Antibody Fv variants against a TIGR03643 family protein

Target, a TIGR03643 family protein from Pseudomonadota: MNESSAAISELIEMAWQDRITFDDIQRLTGYSESEVIRLMRAQLKPSSYRLWRKRVTGRVTKHKKKCGVAHE

Starting Fv, numbered sequentially along each chain: VH: QVQLVQSGAEVKKPGASVKVSCKASGYTLTGLLMHWVRQAPGQGLEWIGYISAVDGNTYYNQKFKNRVTMTRDTSTSTAYMELSRLRSEDTAVYYCARPGFRPGGRVTYSIIWGQGTTLTVSS VL: DIQMTQSPSSLSASVGDRVTITCKASQSLIYNGINYLNWYQQKPGKAPKLLIYAASTLASGVPSRFSGSGSGTDFTLTISPVQAEDFATYYCQQRLYMPLTFGAGTKLELK

The two are predicted to dock like this:
């Protein structure tokens, strides 16, 4: 029985959104960037995870631009 | 403004099916789940399930699992909920609801609701 | 399924009063430090309207006379002071575990 919680489903949707940063996700769900990455790896098929990682790695909007706070 | 506009009222006999539509219009929200919730006359709210626009996956409340089908048409921004083998206790107002995350300086959580679709199931 | 128990089922109040509505979940709604509890207002013939999410965060455009508090299993919606437009039915809802579940509602009536 592999039912996601609604919270997990909402997190996955947020992680797919180009304009929702990892800081936004952490504020709304409590998951850090690394926890989101682990969750996406565990929840997505391998090909979908690779697509998501490629898309996220290339998108500046996924990391909040205010003061360049991610890993500064 | 984003609106969810639902199809009109339905009157059905027991044993029939109903298909309710929910069309999104206006500015695009970033939320991709469409939830369906119903409310029998004088009663509280009951969650039916959701459909994800990203992958079409559905989650149904077990109460409805064998009678409900949710679909969507991404080209028209329309979600559908079909309920089969109708009973008189299915008489209710049916709502679609889209939780969303409005981007900008700080992402905010919001929920847009359709106006509701009244279903009456009677002999 | 998570049971959501609201009390009272109805209450009467006058404009200017302070009103408190409670909601108890059958298990904790905390996940990673976030309470997955919403409050809604519903007027007759209308769809519900989100007032509060994450137990205490006011939704956009909601007046500050509404506040939410509590954590885990016990939550409170407070309206102070009550205004004429606040006479409605109020629902709590958990959104952590499927199926999503609502409280039975609290009807706030003019005294």
């Amino acid at each position: 029985m592999n039912e996601s919680s609604a919270a997990i489903s909402e997190l996955i949707e947020m992680a797919w959104q180009d304009r929702i940063t990892f800081d936004d996700i952490q504020r709304l769900t409590g998951y850090s960037e690394s926890e989101v990455i682990r969750l996406m790896r565990a929840q997505l098929k391998p090909s979908s995870y690779r697509l998501w990682r490629k898309r996220v790695t290339g998108r500046v909007t996924k990391h909040k631009k205010k003061c360049g706070v991610a890993h500064e | 403004q984003v609106q969810l506009v639902q199809s009109g009222a339905e009157v059905k006999k027991p044993g029939a099916s109903v298909k309710v539509s929910c069309k999104a219009s206006g500015y695009t929200l970033t939320g991709l789940l469409m939830h369906w919730v119903r409310q029998a006359p004088g009663q509280g709210l009951e969650w039916i399930g959701y459909i994800s626009a990203v992958d079409g996956n559905t989650y149904y409340n077990q109460k409805f699992k064998n009678r409900v089908t949710m679909t969507r048409d991404t080209s028209t921004s329309t979600a559908y909920m079909e309920l089969s083998r109708l009973r008189s206790e299915d008489t209710a107002v049916y709502y679609c609801a889209r939780p969303g995350f409005r981007p900008g300086g700080r992402v905010t959580y919001s929920i847009i609701w359709g106006q509701g679709t009244t279903l009456t199931v009677s002999s | 399924d998570i049971q959501m128990t609201q009390s009272p089922s109805s209450l009467s109040a006058s404009v200017g009063d302070r009103v408190t509505i409670t909601c108890k979940a059958s298990q904790s709604l905390i996940y990673n430090g976030i309470n997955y509890l919403n409050w809604y207002q519903q007027k007759p013939g209308k769809a519900p309207k989100l007032l509060i999410y994450a137990a205490s965060t006011l939704a956009s455009g909601v007046p500050s006379r509404f506040s939410g508090s509590g954590s885990g299993t016990d939550f409170t919606l407070t309206i102070s002071p009550v205004q004429a437009e606040d006479f409605a039915t109020y629902y709590c809802q958990q959104r952590l575990y499927m199926p999503l579940t609502f409280g039975a509602g609290t009807k706030l009536e003019l005294k």

All structures and binding outcomes described here were predicted by computer, and none was measured.

Round 1. H:Val107 to Tyr in CDR-H3 was paired with L:Met98 to Ser in CDR-L3 (H: and L: mark the binder's heavy and light chains, and unprefixed residues are the target's). The starting design could not be placed reliably on the target, so the old contacts were unknown. The variant was a poorer predicted binder, and the start remained the running best. The new placement was also uncertain and offered no explanation.

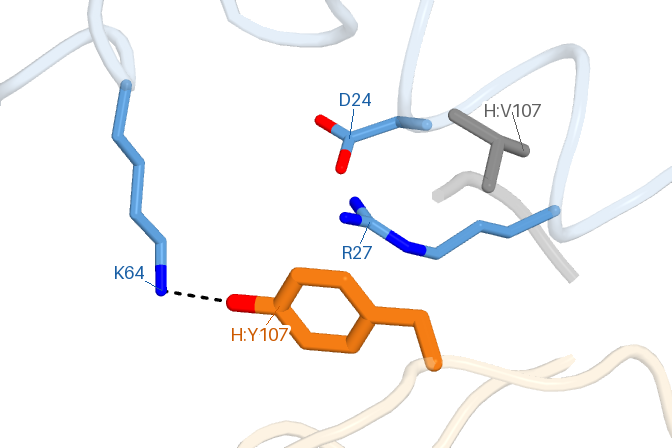
H:Val107 to Tyr near target Asp24, Arg27 and Lys64, with the old binder laid onto the new pose, the old side chain gray, the new one orange and target residues blue. Here and below, any dashes link polar atoms that lie close in one sampled model; only those that persist from model to model count as bonds in the text.

Round 2. H:Phe101 to Met in CDR-H3 came with L:Ile34 to His in CDR-L1, both at positions without known contacts. Predicted binding was reduced, and neither mutation was kept. No dependable complex emerged, and this round alone could not separate their effects.

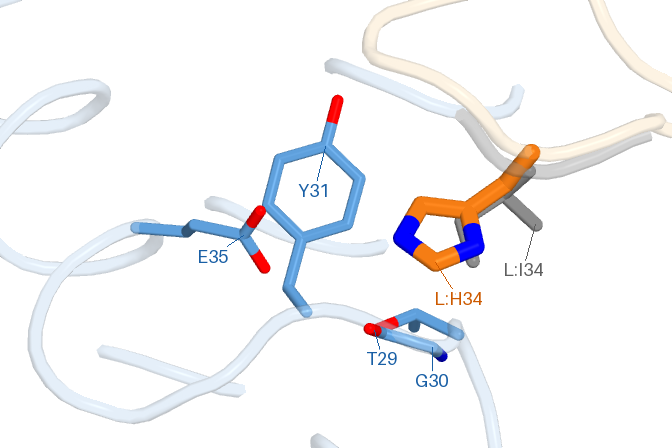
L:Ile34 to His near target Thr29, Gly30, Tyr31 and Glu35, with the old binder laid onto the new pose.

Round 3. H:Phe101 to Met was made alone in the starting design. Predicted binding was essentially unchanged, and the start stayed in place. The binding mode was still unresolved, but the comparison pointed to L:Ile34 to His as the liability in round 2, perhaps because that position preferred a nonpolar side chain.

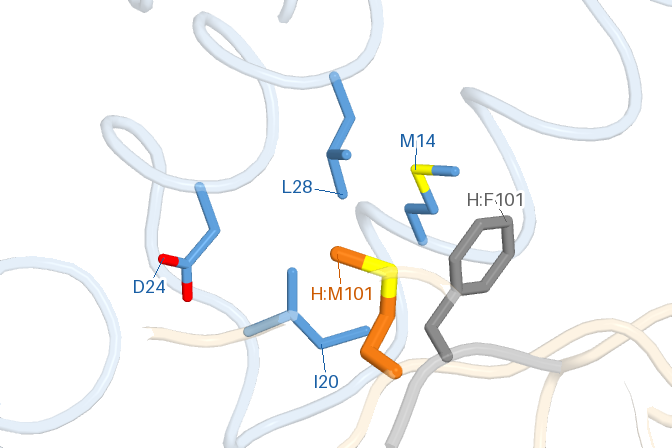
H:Phe101 to Met beside target Met14, Ile20, Asp24 and Leu28.

Round 4. The framework mutation L:Tyr53 to His was combined with L:Leu96 to Ile in CDR-L3, again with no assignable contacts beforehand. The predicted effect was negligible, and both were dropped. With the Fv's position still in doubt, this said little about what either site needed.

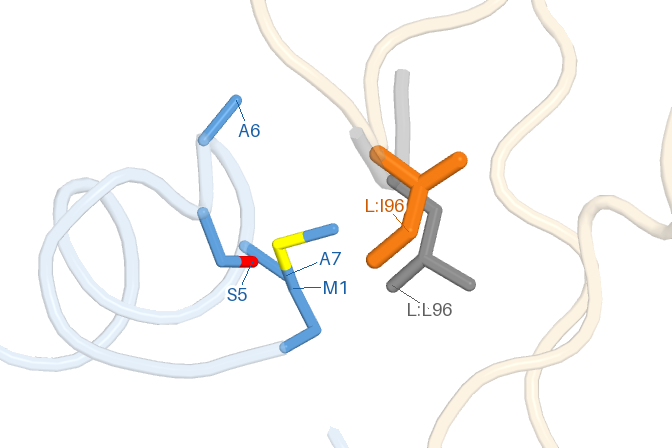
L:Leu96 to Ile beside target Met1, Ser5, Ala6 and Ala7.

Round 5. H:Phe101 to Pro and L:Leu96 to Phe altered both CDR3 loops of the starting design, whose contacts remained unknown. The result was a better predicted binder and became the running best. In a now well-defined complex, H:Pro101 lay against Met14 and Ile20, while L:Phe96 touched Asn2 and formed a backbone-to-backbone hydrogen bond with Ala6. Proline may have steadied its loop over a hydrophobic patch, or phenylalanine may have helped seat CDR-L3, but neither could be credited separately.

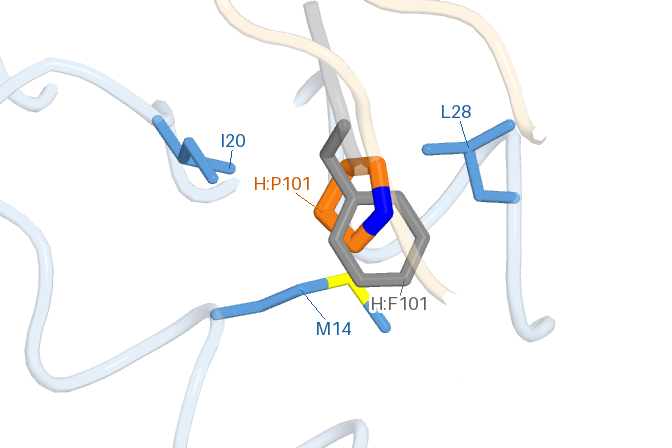
H:Phe101 to Pro with target Met14, Ile20 and Leu28.

Round 6. H:Tyr50 to Phe in CDR-H2 accompanied the reversion H:Pro101 to Phe. The tyrosine had touched and hydrogen-bonded to Ser9, and the proline had contacted Met14 and Ile20. Predicted binding stayed about level, so the running best was retained. H:Phe50 lost the hydrogen bond but rested against Ser5, Ala6 and Ser9, H:Phe101 reached only Met14, and L:Tyr97 left Ser4. Unless opposing effects cancelled, neither the hydroxyl nor the proline was essential.

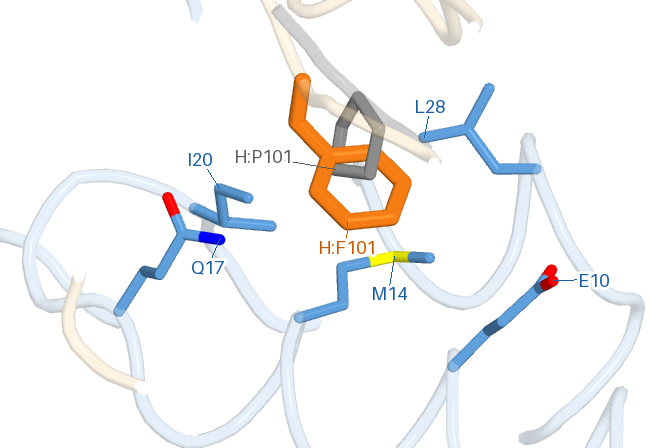
H:Pro101 to Phe with target Glu10, Met14, Gln17, Ile20 and Leu28.

Round 7. H:Pro101 to Val was paired with L:Tyr31 to Leu in CDR-L1. The proline had sat against Met14 and Ile20, while L:Tyr31 had touched the target's Met1, Asn2 and Tyr31 and hydrogen-bonded to Glu35. Predicted binding was improved, and both mutations were carried forward. The Fv shifted, bringing H:Val101 against Ile20 and Leu28, and L:Leu31 against the target's Ile8 and Tyr31. H:Thr30 gained contact with Gln17 and Ile20, as did H:Leu32 with Glu10, and H:Arg106 moved away from the similarly charged Arg27. Better nonpolar fit and less repulsion plausibly outweighed losing the H:Arg98 salt bridge to Glu13 and the H:Val54 contact with Ile12.

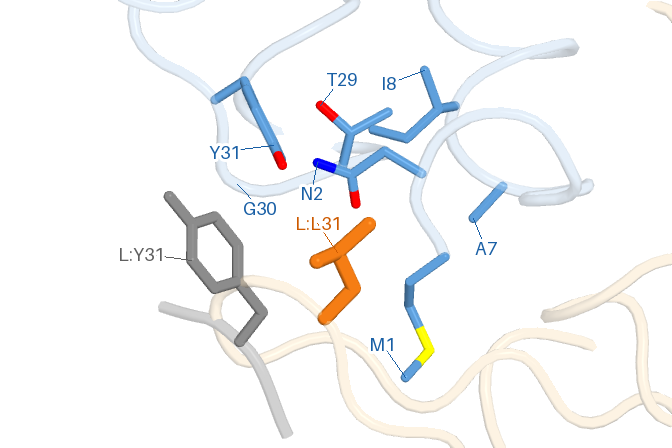
L:Tyr31 to Leu with target Met1, Asn2, Ile8 and Tyr31.

Round 8. L:Arg95 to Gly replaced a CDR-L3 residue that had formed a salt bridge with Glu10 and a main-chain hydrogen bond with Ala7. The predicted effect was strongly negative, and arginine was retained. The variant no longer had a credible placement. Glycine removed the charge facing Glu10 and probably also loosened the loop.

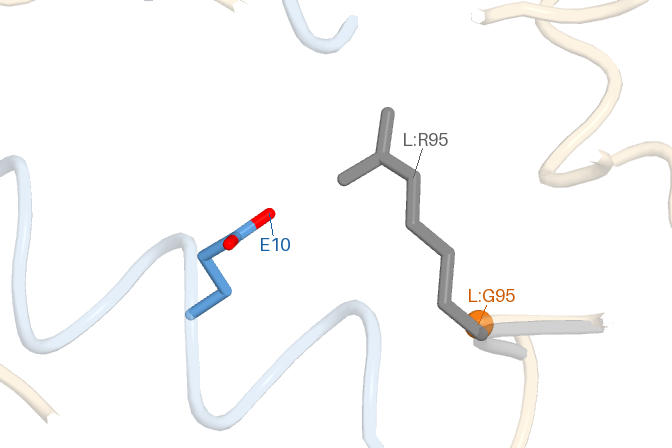
L:Arg95 to Gly near target Glu10, with the variant laid onto the earlier design's pose.

Round 9. H:Tyr109 to Asn shortened a CDR-H3 side chain that had leaned on Glu10 and hydrogen-bonded to it. This gave a far poorer predicted binder, which was discarded. No trustworthy complex remained. Asparagine can donate hydrogen bonds, but it probably lacked the reach and broad surface of tyrosine.

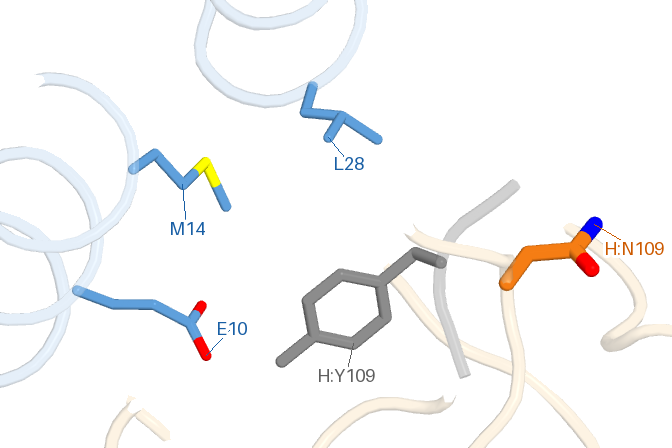
H:Tyr109 to Asn near target Glu10, Met14 and Leu28, with the variant laid onto the earlier design's pose.

Round 10. H:Ala53 to Val in CDR-H2 came with L:Tyr36 to Arg in CDR-L1. The alanine's backbone had hydrogen-bonded to Glu13, and the tyrosine had covered Ala7. Predicted binding was sharply reduced, and neither was adopted. H:Val53 made no lasting contact, and L:Arg36 bonded to the backbone of Thr29. The H:Leu33 backbone picked up Glu13, but H:Thr30 left Gln17 and Ile20, H:Leu32 left Glu10, and H:Arg106 came against Arg27. Crowding near Glu13, a charge replacing the ring at Ala7, or both could have been responsible.

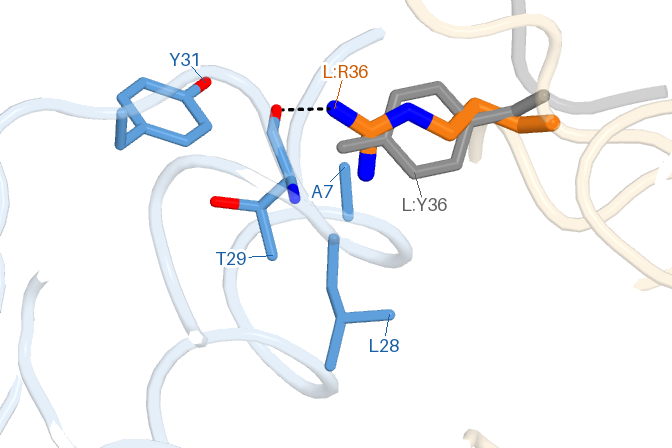
L:Tyr36 to Arg with target Ala7, Leu28, Thr29 and Tyr31.

Round 11. H:Gly105 to Glu added an acidic side chain where CDR-H3 had only grazed Arg27. The predicted effect was positive, making this the running best. H:Glu105 also merely brushed Arg27, with no salt bridge, so the contacts did not explain the gain.

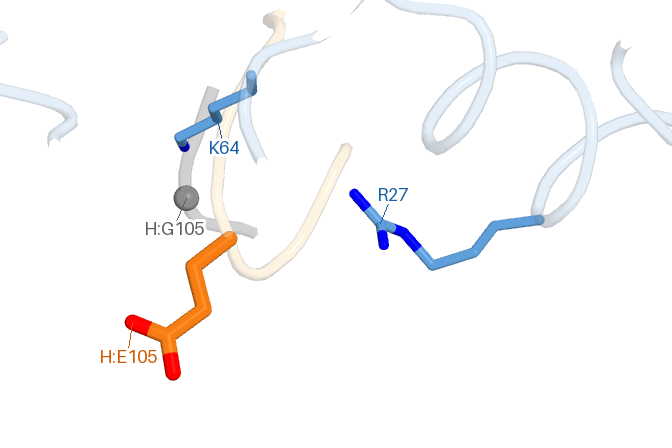
H:Gly105 to Glu near target Arg27 and Lys64.

Round 12. H:Ser52 to Asp changed a CDR-H2 residue that had hydrogen-bonded to Glu13. The variant was a much poorer predicted binder, so serine stayed. H:Asp52 found no stable partner, probably because a small hydrogen-bond donor had become a carboxylate facing another carboxylate. H:Thr30 lost Gln17 and Ile20, while H:Leu32 exchanged Glu10 for contact with Gln17 and a backbone bond to Glu13.

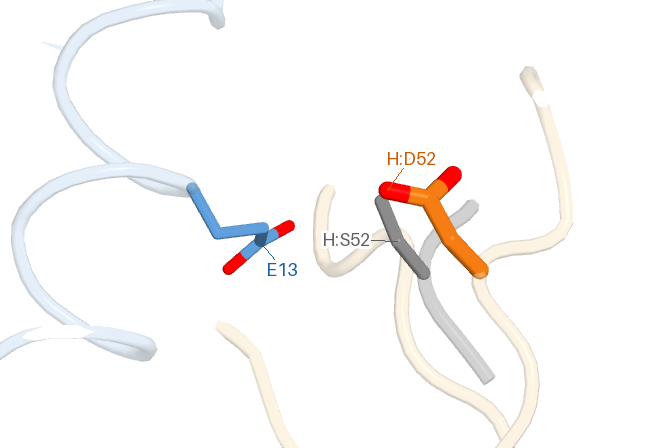
H:Ser52 to Asp beside target Glu13.

Round 13. H:Leu32 to Pro in CDR-H1 was combined with H:Gly104 to Phe in CDR-H3. The leucine had spanned Glu10, Glu13 and Met14, and the glycine's backbone had bonded to Arg27. Predicted binding was greatly reduced, and the running best stood. H:Pro32 kept only Glu13, and H:Phe104 just skimmed Glu72. H:Thr30 and H:Gly31 lost their hold on Gln17, and H:Arg106 approached Arg27. Either mutation could have distorted its loop, since proline restricts the backbone and phenylalanine lacks glycine's freedom.

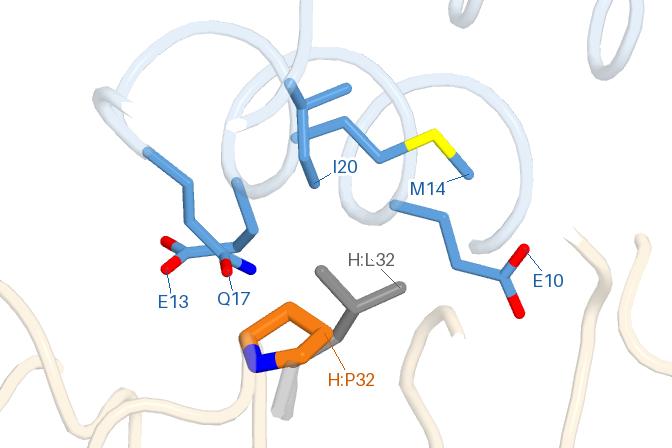
H:Leu32 to Pro with target Glu10, Glu13, Met14, Gln17 and Ile20.

Round 14. H:Ser52 to His and L:Leu31 to Ala replaced, respectively, a hydrogen-bond partner of Glu13 and the side chain against the target's Ile8 and Tyr31. The predicted effect was large and negative, and both were rejected. H:His52 had no persistent contact, and L:Ala31 scarcely reached the target's Thr29 and Tyr31. CDR-H1 rearranged, with H:Leu32 leaving Glu10 and Met14. Histidine may have been too bulky for serine's place and alanine too short for leucine's, though their shares were unresolved.

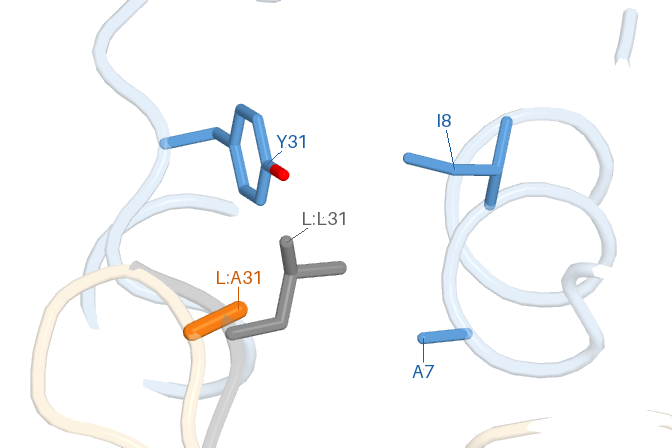
L:Leu31 to Ala with target Ala7, Ile8 and Tyr31.

Round 15. H:Glu105 to Gln was paired with L:Met98 to Asn. The glutamate had brushed Arg27, while the methionine had touched Ser4 and Ala6 and shared a main-chain hydrogen bond with Ser4. Predicted binding was about unchanged, and neither was taken up. H:Gln105 stayed peripheral, near Arg27, His71 and Glu72, and L:Asn98 reproduced the methionine's contacts. This suggested that the gain in round 11 did not depend strictly on negative charge.

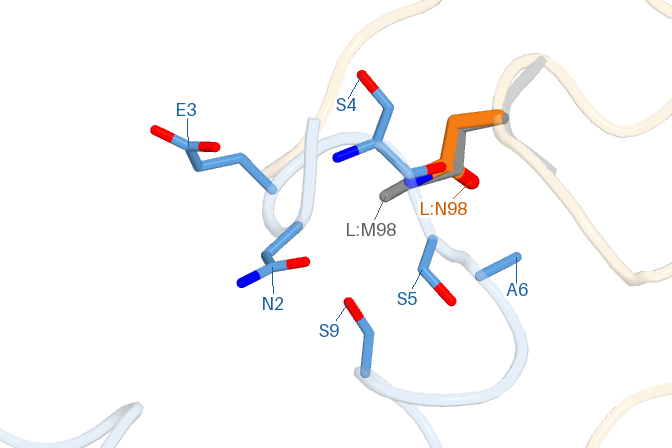
L:Met98 to Asn with target Glu3, Ser4, Ser5 and Ala6.

Round 16. H:Leu33 to Ile moved the branch point of a CDR-H1 side chain that had rested on Ser9 and Glu13. The isomer was a poorer predicted binder and was set aside. H:Ile33 retained only Glu13, while H:Thr30 lost Ile20, H:Gly31 its bond to Gln17, and H:Leu32 its contact with Glu10. Branching next to the backbone probably disturbed the seating of the whole loop.

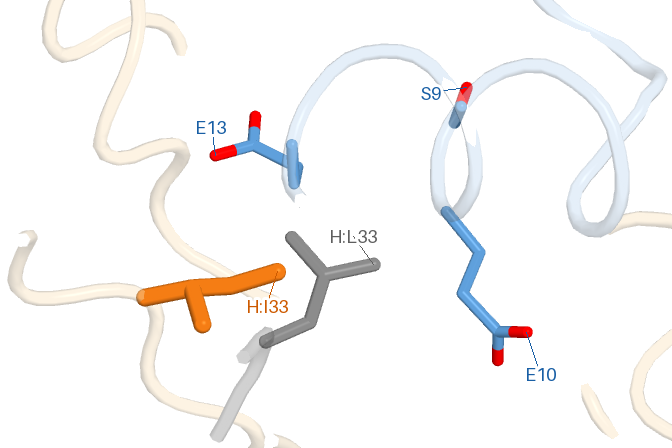
H:Leu33 to Ile with target Ser9, Glu10 and Glu13.

Round 17. H:Val54 to His in CDR-H2 accompanied the reversion L:Phe96 to Leu. The valine had touched Glu13 and Trp16, and the phenylalanine's backbone had paired with those of Ala6 and Ala7. Predicted binding was improved, and the variant became the running best. H:His54 stayed against Trp16 and added a backbone hydrogen bond to Glu13. L:Leu96 kept the pairing and added a backbone bond to Ser5, although L:Tyr97 lost contact with that serine. The added bonds may have supplied the gain, but neither mutation was tested alone.

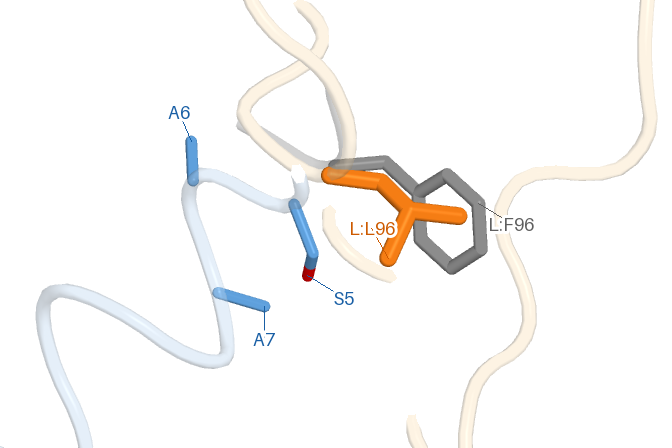
L:Phe96 to Leu with target Ser5, Ala6 and Ala7.

Round 18. L:Arg95 to Lys came with L:Met98 to Asn. The arginine had formed the Glu10 salt bridge, and the methionine had contacted Ser4 and Ala6, bonding to the Ser4 backbone. The predicted effect was roughly neutral, leaving the running best in place. L:Lys95 preserved the salt bridge and made a main-chain bond with Ala7, and L:Asn98 added a hydrogen bond to Ser4, while H:Gly104 lost its bond to Arg27. Set beside round 8, this suggested that either long, positive side chain could serve Glu10.

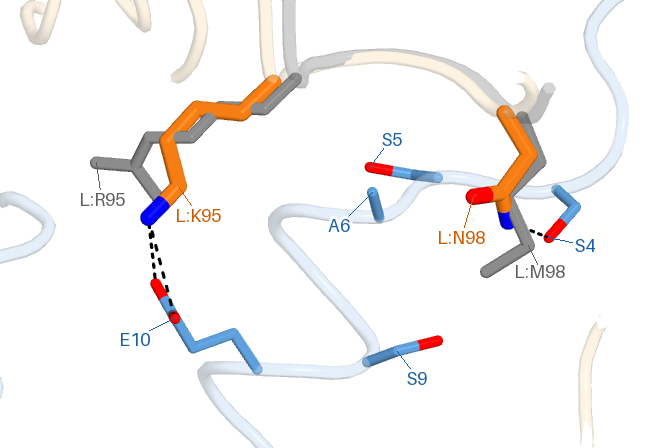
L:Arg95 to Lys and L:Met98 to Asn with target Ser4, Ser5, Ala6, Ser9 and Glu10.

The overall best was the design from round 17: VH: QVQLVQSGAEVKKPGASVKVSCKASGYTLTGLLMHWVRQAPGQGLEWIGYISAHDGNTYYNQKFKNRVTMTRDTSTSTAYMELSRLRSEDTAVYYCARPGVRPGERVTYSIIWGQGTTLTVSS VL: DIQMTQSPSSLSASVGDRVTITCKASQSLILNGINYLNWYQQKPGKAPKLLIYAASTLASGVPSRFSGSGSGTDFTLTISPVQAEDFATYYCQQRLYMPLTFGAGTKLELK

It was a far better predicted binder than the start and had a confidently modelled interface. Its net mutations were H:Val54 to His, H:Phe101 to Val, H:Gly105 to Glu and L:Tyr31 to Leu.

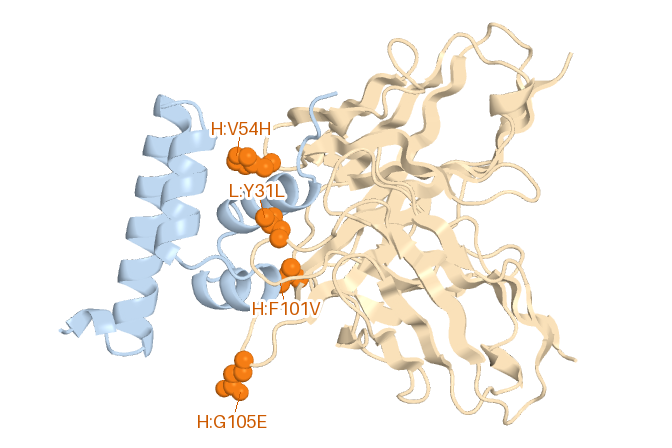
The whole final complex, with the target pale blue, the binder pale orange and the side chains that differ from the start as orange spheres.

Above all, the predictions favored a binder that satisfied the target's helical glutamates, Glu10 and Glu13. Glu10 was best served by a positive side chain at L:95, either Arg or Lys, together with the ring and hydroxyl of H:Tyr109. Glu13 was suited by the small neutral donor H:Ser52, supported by the backbones of H:Ala53 and H:His54. Single mutations at L:95, H:109 and H:52 each caused a large predicted loss, making these the best-supported requirements.

Around them, the predictions favored aliphatic side chains: H:Leu32 and H:Leu33 along that helix, H:Val101 and H:Val107 toward Leu28, L:Ile34 at Leu28 and Thr29, and L:Leu31 at the target's Ile8 and Tyr31. Much of this evidence came from paired mutations, although H:33 on its own preferred Leu to Ile. CDR-L3 held Ser4 through Ala7 largely by its backbone, which may explain why L:96 accommodated Leu or Phe and L:98 accommodated Met or Asn. H:101 accepted several nonpolar residues, and the peripheral H:105 favored Glu over Gly, with Gln apparently tolerated.

The predictions argued against removing Glu10's partners, placing an acid at H:52, or putting histidine at L:34. Less certainly, they disfavored extra bulk at H:52, H:53 or H:104, proline at H:32, alanine at L:31, arginine at L:36, and arrangements that brought H:Arg106 close to the target's Arg27.